A nanobody against a bacterial YdhG-like protein

A protein surface that mixes charged and nonpolar side chains sets a partner two tasks. Hydrocarbon must be covered by groups of matching shape, and carboxylates that give up their water need hydrogen bonds or opposite charges in return. The site considered here, formed by helices and neighbouring loops of a bacterial YdhG-like domain-containing protein, presents such a mixture.

Target sequence: MAKNKTIPTKNSVADFLAGVADPGRRADCIRLAEIMTKETGYEPEMWGTAIVGFGSYDYKYESGHEGSAPLVAFSPRSNAISLYTSIESEEREQLREQLGKHKSGKGCIYISKLSDVNQPVLEKLIKASVKHLRKKYPAPGK

Starting nanobody: QVQLVESGGGLVQAEGSLRLSCLVSGDTSNILFMGWYRQAPGKQREFVARIFSSGAAQYADSVRGRFTISKDNSKKTLYLQMGSLQPEDTAVYYCRLPLLISYWGQGTQVTVSS

In silico complex, binder last:
């Protein structure tokens, strides 16, 4: 049985964002949190020490490991903002290619600043990611 | 430092109306969305409404069509116009800036009598 399920913490998103040293990155993270709140309907919550997540889903791997993850999330980094959009589909890849300036790696997208991003495309990517995960991992009681 | 002051609560008859206000003070250059929450006696705090920088709004299902959230950026004030009030709307109402303020204030009491 895999018990150490990752869950959102009670730590304040406001305190975390206030601690982002670069004023431009801090402002971008605040704006990104607004965008993700609007597109998902979920309020931002801290996941661990450095991830701002929206919504959640439960998973169980074939190995028996299980846990929780946010439907979408972001994390400010020293030189970038990591975006966590966890889908594997042609639609996601086509949207990602239209996103604007970014780098990809290990299941996430890195952007330097929000002004490099096509916001309507980002909104579609967020919606598509949530739709995909809800189909694959239905909310409890569905 | 950003601060909030809620006001406008009171006693009102069922089907009545009230307008709540939330005055925001301090550096507001990065305030992008604001909201109202409420807590009835013996219940958990619950989301009521939020408004985004664009002016778009989202509402809890229980208040949709009866409540209207709005803001006046020149007065740095958030409003909640509450109409068709029912006894189940009785609660302490809190103004929130979830991305900038980590604490809950005193709120403003709304009491709807039948």
């Amino acid at each position: 049985m895999a018990k150490n399920k990752t869950i959102p913490t009670k730590n304040s998103v406001a305190d975390f964002l206030a601690g982002v040293a670069d004023p431009g990155r801090r402002a971008d993270c605040i704006r990104l949190a607004e965008i993700m709140t609007k597109e998902t309907g979920y309020e931002p919550e801290m996941w661990g020490t450095a991830i701002v997540g929206f919504g959640s889903y439960d998973y169980k791997y074939e190995s028996g490991h299980e846990g929780s993850a946010p439907l979408v999330a972001f994390s400010p980094r020293s030189n970038a903002i990591s975006l966590y959009t966890s889908i594997e589909s042609e639609e996601r890849e086509q949207l990602r290619e239209q996103l604007g300036k970014h780098k990809s790696g290990k299941g996430c997208i890195y952007i330097s600043k929000l002004s490099d991003v096509n916001q309507p495309v980002l909104e579609k990517l967020i919606k598509a990611s949530v739709k995909h995960l809800r189909k694959k991992y239905p909310a409890p009681g569905k | 430092q950003v601060q909030l002051v809620e006001s406008g609560g009171g006693l009102v008859q069922a089907e009545g109306s009230l307008r709540l206000s939330c005055l925001v003070s301090g550096d507001t250059s990065n305030i992008l969305f604001m909201g109202w929450y409420r807590q009835a006696p013996g219940k958990q705090r619950e989301f009521v409404a939020r408004i985004f920088s664009s002016g778009a709004a989202q509402y809890a299902d229980s208040v949709r069509g009866r409540f209207t959230i709005s803001k006046d950026n020149s007065k740095k004030t958030l409003y909640l116009q509450m109409g068709s009030l029912q006894p189940e709307d009785t609660a302490v109402y809190y103004c929130r800036l979830p991305l900038l303020i980590s604490y809950w204030g005193q709120g403003t009491q709304v009491t709807v009598s039948s």

Residues are numbered sequentially along each chain, without an antibody numbering scheme. All structures here are predicted, and every verdict on binding is computed from their interfaces rather than measured.

In the starting model, the nanobody's Phe33 and Phe52 rest on a target helix around Glu34 and Thr37, while Leu99 covers the target's Leu17, Ile30 and Ala33. Among the polar links, the nanobody's Tyr37 and Arg50 engage target Glu43, Ser53 engages target Glu34, and Ser102 engages target Asp15. Each variant makes one substitution in the template, the best nanobody so far, and is compared with it.

1. Tyrosine in place of Phe52, in CDR2, is predicted to bind much more weakly. The phenyl ring lies against the target's Glu34, Thr37 and Lys38, and with tyrosine no reliable complex emerges. The only addition is a hydroxyl, which suggests that the site lacks either room or a hydrogen-bonding partner for it. The starting design remains the template.

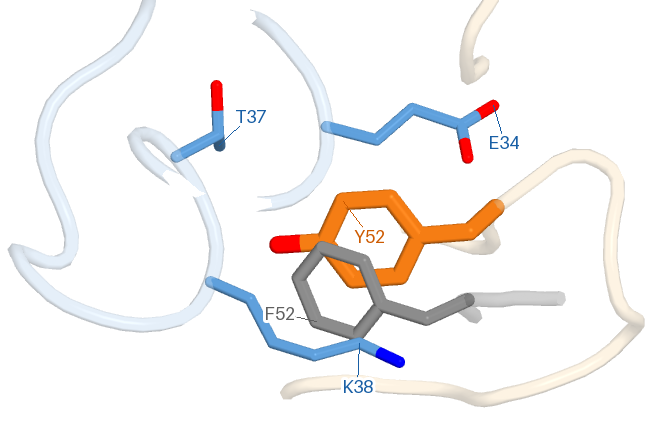
Tyrosine in place of Phe52 beside Glu34, Thr37 and Lys38, with the old side chain gray, the new one orange and target residues blue, as in all the close-ups. Here and below, any dashes link polar atoms that lie close in one sampled model; the discussion ignores those that don't recur across predictions.

2. Glycine in place of Ile101, in CDR3, is expected to hurt badly. Isoleucine only grazes the target's Ala14, yet the variant cannot be placed with confidence. So slight a contact does not explain the loss; the branched side chain may instead support a loop shape that flexible glycine cannot hold.

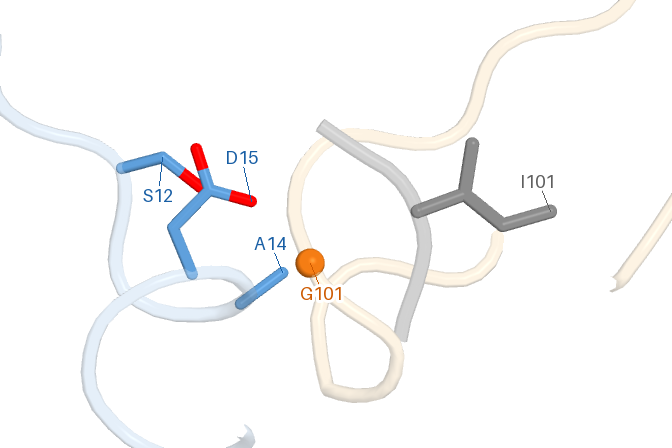
Glycine in place of Ile101, overlaid on the template's pose, near target Ser12, Ala14 and Asp15.

3. With glycine in place of Leu100, also in CDR3, the nanobody is predicted to bind more weakly. Leucine brushes the target's Ala14 and Ile30, whereas glycine, in a shifted pose, brushes Lys10 and Asn11. The nanobody's Phe33 moves from target Glu34 toward Glu43 and Pro44, and its Ser54 gains a hydrogen bond to Glu34. However, Glu43 loses both its packing with nanobody Tyr37 and its salt bridge with Arg50. Leucine may therefore help keep the interface in register.

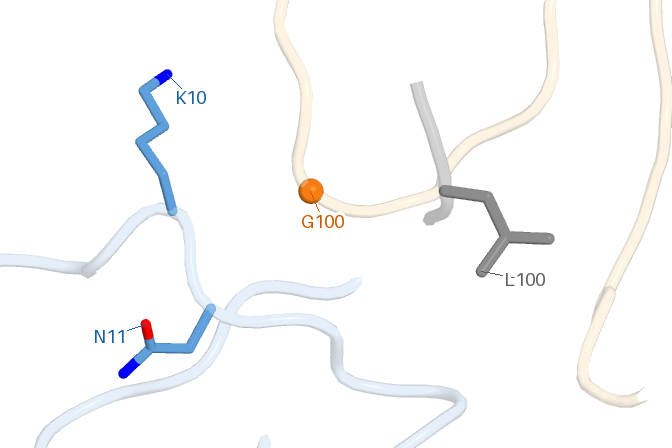
Glycine in place of Leu100, with the template overlaid on the new pose, near target Lys10 and Asn11.

4. Threonine in place of Arg50, in CDR2, is predicted to diminish binding sharply. Arginine packs against the target's Thr37 and forms a salt bridge with Glu43; without it, the model finds no dependable pose. Threonine is short and neutral, so it probably can neither reach the carboxylate nor offset its charge.

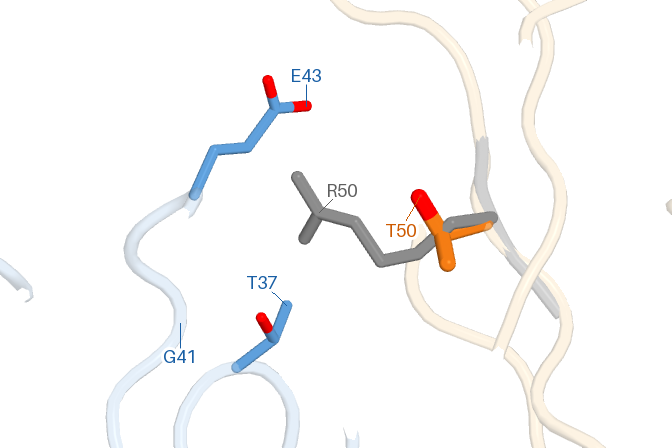
Threonine in place of Arg50, overlaid on the template's pose, with target Thr37, Gly41 and Glu43.

5. Phenylalanine in place of Leu99, in CDR3, is expected to hurt considerably. The ring retains leucine's contacts with target Leu17 and Ala33 and reaches Val13 and Pro44, but gives up Ile30. Elsewhere, the nanobody's Arg96 gains a salt bridge to target Glu43, while its Ser102 loses the hydrogen bond to Asp15. A broad, flat ring seems to fit this nonpolar patch less well than a branched chain, despite the new contacts.

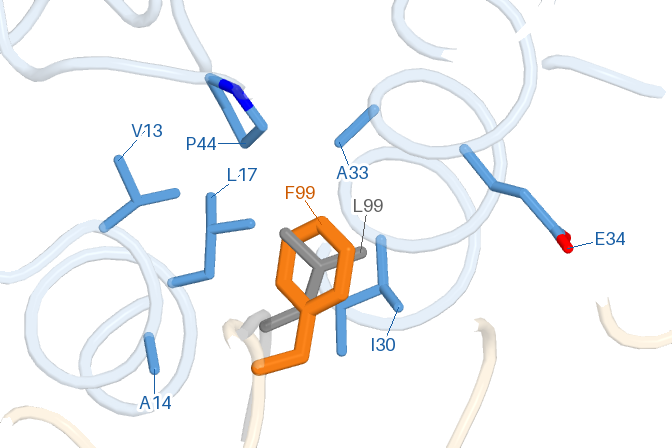
Phenylalanine in place of Leu99 among target Val13, Leu17, Ile30, Ala33 and Pro44.

6. Asparagine in place of Ser53, in CDR2, gives a variant predicted to bind far more weakly. Serine holds the target's Glu34 through both side-chain and backbone hydrogen bonds, and the variant has no well-defined binding mode. Asparagine can also donate hydrogen bonds, but its larger amide probably cannot reproduce this close geometry.

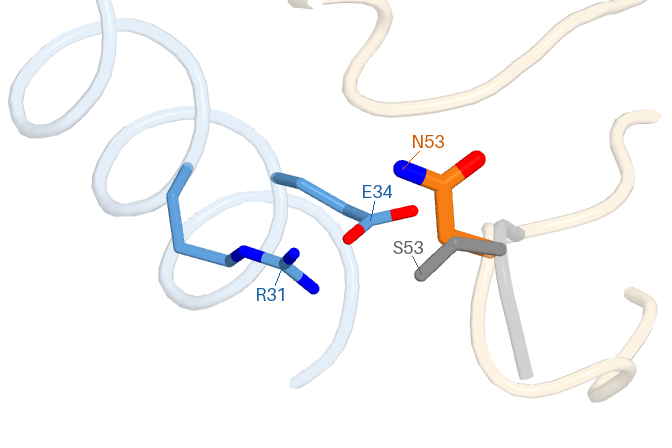
Asparagine in place of Ser53, overlaid on the template's pose, beside target Arg31 and Glu34.

7. Lysine in place of Leu32, in CDR1, is predicted to diminish binding greatly. Leucine makes only glancing contact with the target's Glu34. Although lysine could in principle pair with that acid, no trustworthy complex results. Repulsion from the target's nearby Arg31, or the cost of partly burying a charge, may be responsible.

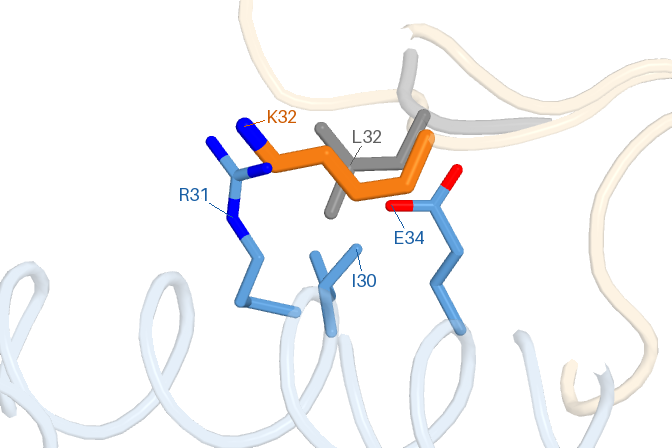
Lysine in place of Leu32, overlaid on the template's pose, near target Ile30, Arg31 and Glu34.

8. Asparagine in place of Ile101 is expected to hurt severely. The light touch on target Ala14 gives way to an uncertain pose, as it does with glycine. Since asparagine is much less flexible than glycine, loop freedom alone is an unlikely explanation. Both substitutions remove a branched nonpolar group, which may be what CDR3 needs here.

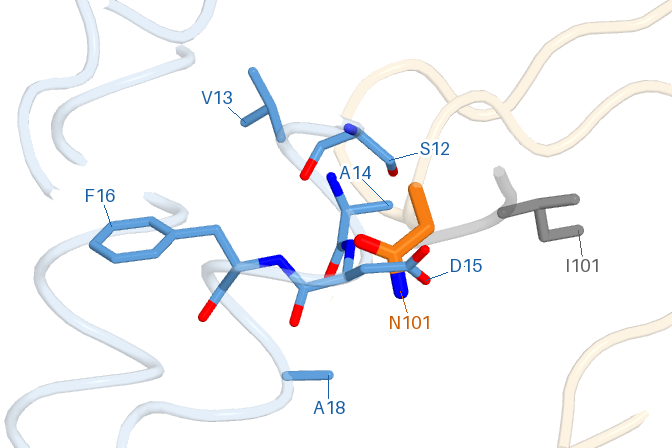
Asparagine in place of Ile101, overlaid on the template's pose, near target Ser12, Ala14, Asp15 and Ala18.

9. Phenylalanine in place of Leu32 is predicted to boost binding. Where leucine just reaches the target's Glu34, the ring packs against Ile30, Arg31 and Glu34. It can plausibly cover the hydrocarbon portions of these side chains without introducing a charge, as lysine does. This variant becomes the template.

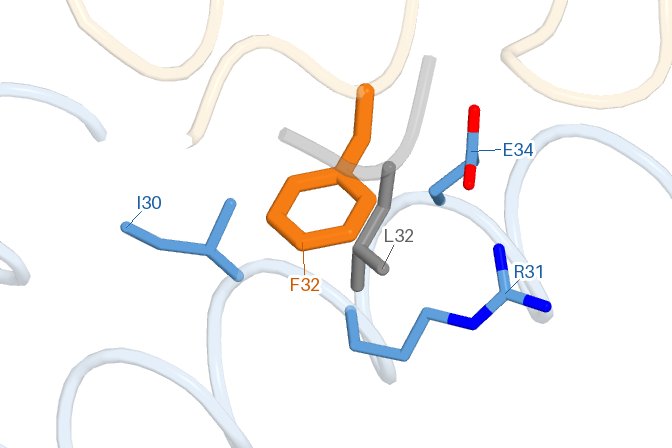
Phenylalanine in place of Leu32 against target Ile30, Arg31 and Glu34.

10. Asparagine in place of Tyr103, in CDR3, leaves predicted binding essentially unchanged. Neither side chain keeps a steady contact with the target, so exchanging an aromatic ring for a small amide has little interface to disturb. The template retains tyrosine.

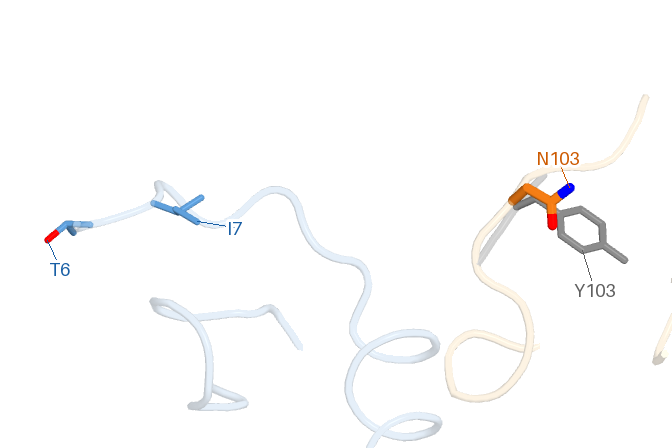
Asparagine in place of Tyr103, shown with target Thr6 and Ile7.

11. With serine in place of Leu99, the nanobody is predicted to bind much more weakly. In the current template, leucine packs against the target's Ile30 and Ala33, and serine leaves the complex poorly defined. A small hydroxyl-bearing side chain presumably leaves this patch uncovered and finds no polar partner in exchange.

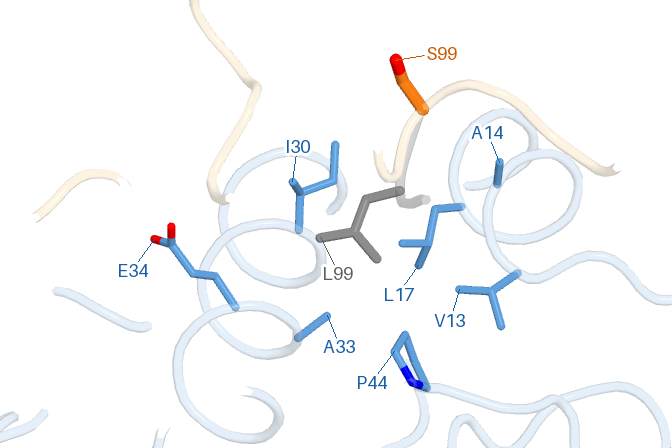
Serine in place of Leu99, overlaid on the template's pose, among target Leu17, Ile30 and Ala33.

12. Alanine in place of Phe32 is predicted to bind more tightly. The methyl group still packs against the target's Glu34, but the ring's contacts with Ile30 and Arg31 disappear, so the contacts do not explain the gain. Both phenylalanine and alanine improve on leucine, which also rules out a simple trend with size. Each may let CDR1 settle against the helix in a way that leucine does not. Ala32 is carried forward in the template.

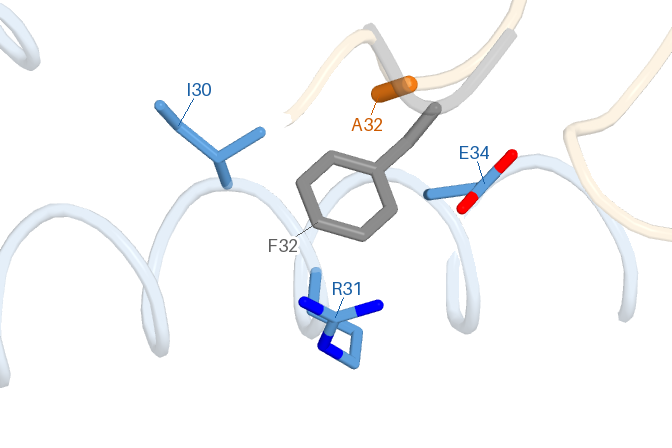
Alanine in place of Phe32 beside target Ile30, Arg31 and Glu34.

13. Lysine in place of Leu99 is expected to hurt greatly. Leucine's packing on target Ile30 and Ala33 is exchanged for a complex with no settled orientation. Lysine has a hydrocarbon stem, but it is unbranched and ends in an ammonium group that would probably be costly to strip of water here.

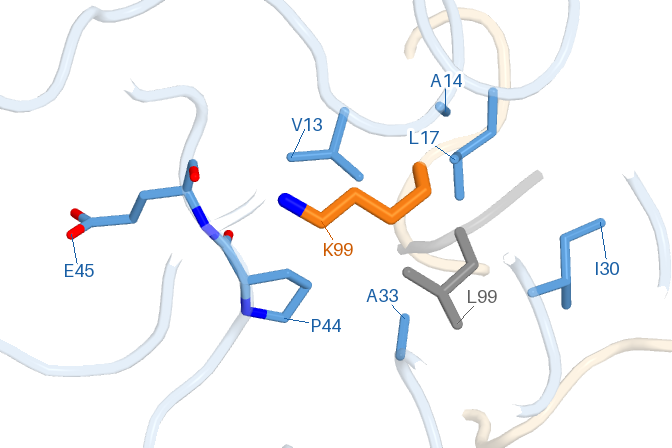
Lysine in place of Leu99, overlaid on the template's pose, near target Ile30, Ala33, Pro44 and Glu45.

14. Arginine in place of Phe52 is predicted to diminish binding steeply. The ring's packing against target Glu34, Thr37 and Lys38 is replaced by no convincing arrangement. Although Glu34 offers an opposite charge, Lys38 carries a like one. Together with the tyrosine result, this suggests that the site favors a wholly nonpolar face.

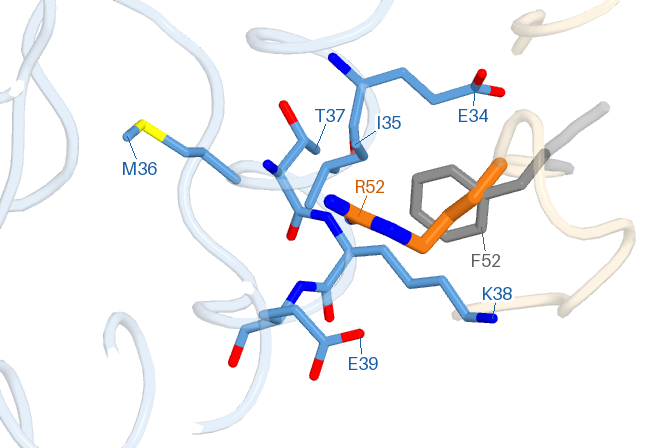
Arginine in place of Phe52, overlaid on the template's pose, beside target Glu34, Thr37 and Lys38.

15. Arginine in place of Leu99 yields a variant predicted to bind far more weakly. As with lysine, the model cannot confidently dock a nanobody with a long cation where leucine meets target Ile30 and Ala33. The target's acidic residues apparently offer no rescue for a charge directed at this nonpolar patch.

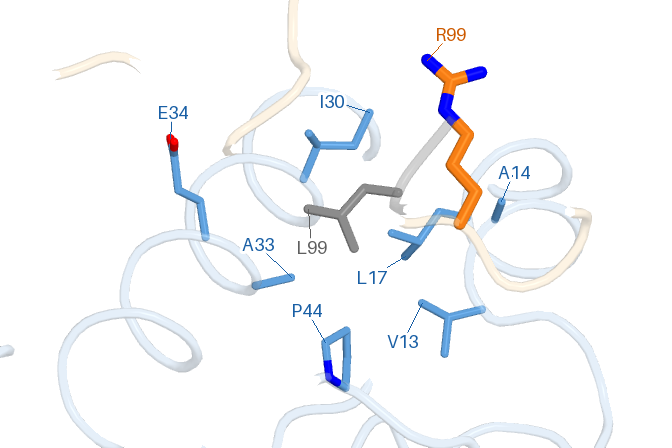
Arginine in place of Leu99, overlaid on the template's pose, near target Leu17, Ile30, Ala33 and Glu34.

16. Glutamate in place of Ser102, in CDR3, is expected neither to help nor to hurt appreciably. Serine's hydrogen bond to target Asp15 is lost, glutamate packs against target Ser12, and the nanobody's Phe33 gains contact with target Glu43. The hydrogen bond thus appears replaceable, perhaps because water can satisfy Asp15 about as well. Serine stays in the template.

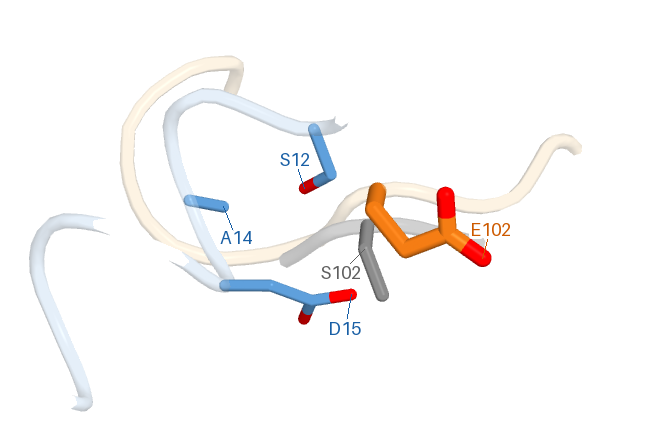
Glutamate in place of Ser102 near target Ser12, Ala14 and Asp15.

17. Glutamate in place of Leu99 is predicted to diminish binding drastically. The pose shifts, and the residue leaves target Ile30 and Ala33 to pack against Ala14 and Pro44, with a backbone hydrogen bond to Ser12. The nanobody's Phe33 and Pro98 gain contact with target Glu43, but Phe33 loses its packing and backbone hydrogen bond to Glu34, and Ser102 releases target Asp15. The patch seems to accept a negative charge no better than a positive one.

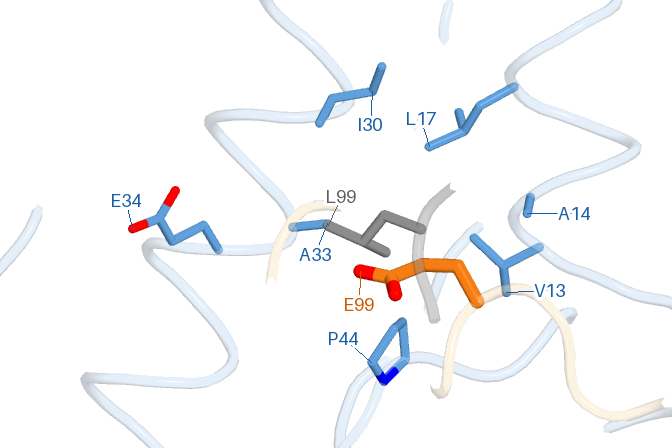
Glutamate in place of Leu99 with target Ala14, Ile30, Ala33 and Pro44.

18. Valine in place of Phe52 is expected to hurt substantially. No credible pose survives the loss of the ring that spans target Glu34, Thr37 and Lys38. Valine is nonpolar but probably too short to cover this stretch of helix, so shape appears to matter alongside hydrophobicity. The template keeps Phe52.

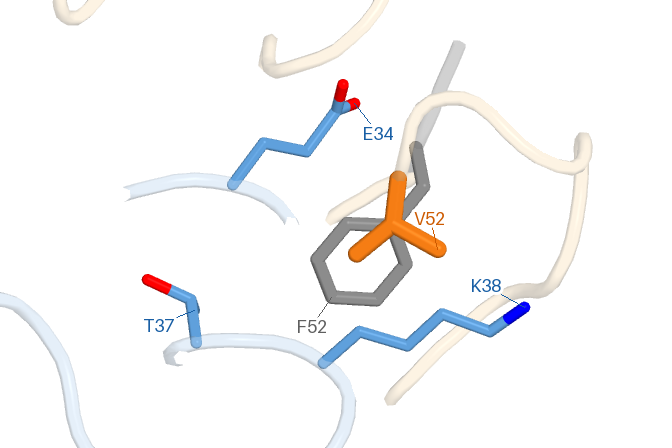
Valine in place of Phe52, overlaid on the template's pose, beside target Glu34, Thr37 and Lys38.

The best design is variant 12, which differs from the start only by alanine in place of Leu32. It has a confidently modelled interface and is predicted to bind much more tightly than the starting nanobody.

Final nanobody: QVQLVESGGGLVQAEGSLRLSCLVSGDTSNIAFMGWYRQAPGKQREFVARIFSSGAAQYADSVRGRFTISKDNSKKTLYLQMGSLQPEDTAVYYCRLPLLISYWGQGTQVTVSS

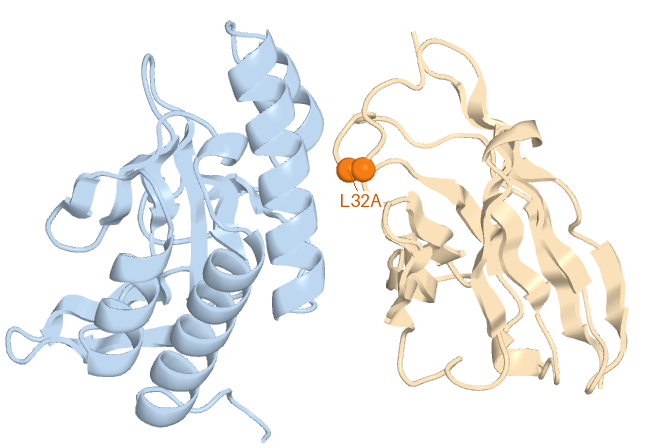
The whole final complex, with the target pale blue, the nanobody pale orange and the side chain that differs from the start shown as orange spheres.

The predictions favor a nanobody that covers the target helix from Ile30 to Lys38 with closely fitted nonpolar groups. Leu99 suits target Ile30 and Ala33 better than the aromatic, small polar or charged alternatives tried. Position 52 favors an unmodified phenyl ring over tyrosine, arginine or valine. Position 32 does best with alanine and also accepts phenylalanine, while lysine is to be avoided. Leu100 and Ile101 are worth keeping despite their slight contacts, possibly because they shape CDR3.

The favored polar groups are equally specific: a long cation, Arg50, for target Glu43, and a small hydroxyl, Ser53, for target Glu34. The nanobody's Phe33 on Glu34 and Thr37, Tyr37 on Glu43, and Gln58 on the backbone of Lys38 complete the modelled interface, although none is tested by substitution. Positions 102 and 103 each tolerate the change tried. Above all, the predictions argue against adding charge at positions 32, 52 and 99, or trading a fitted side chain for one that merely makes more contacts.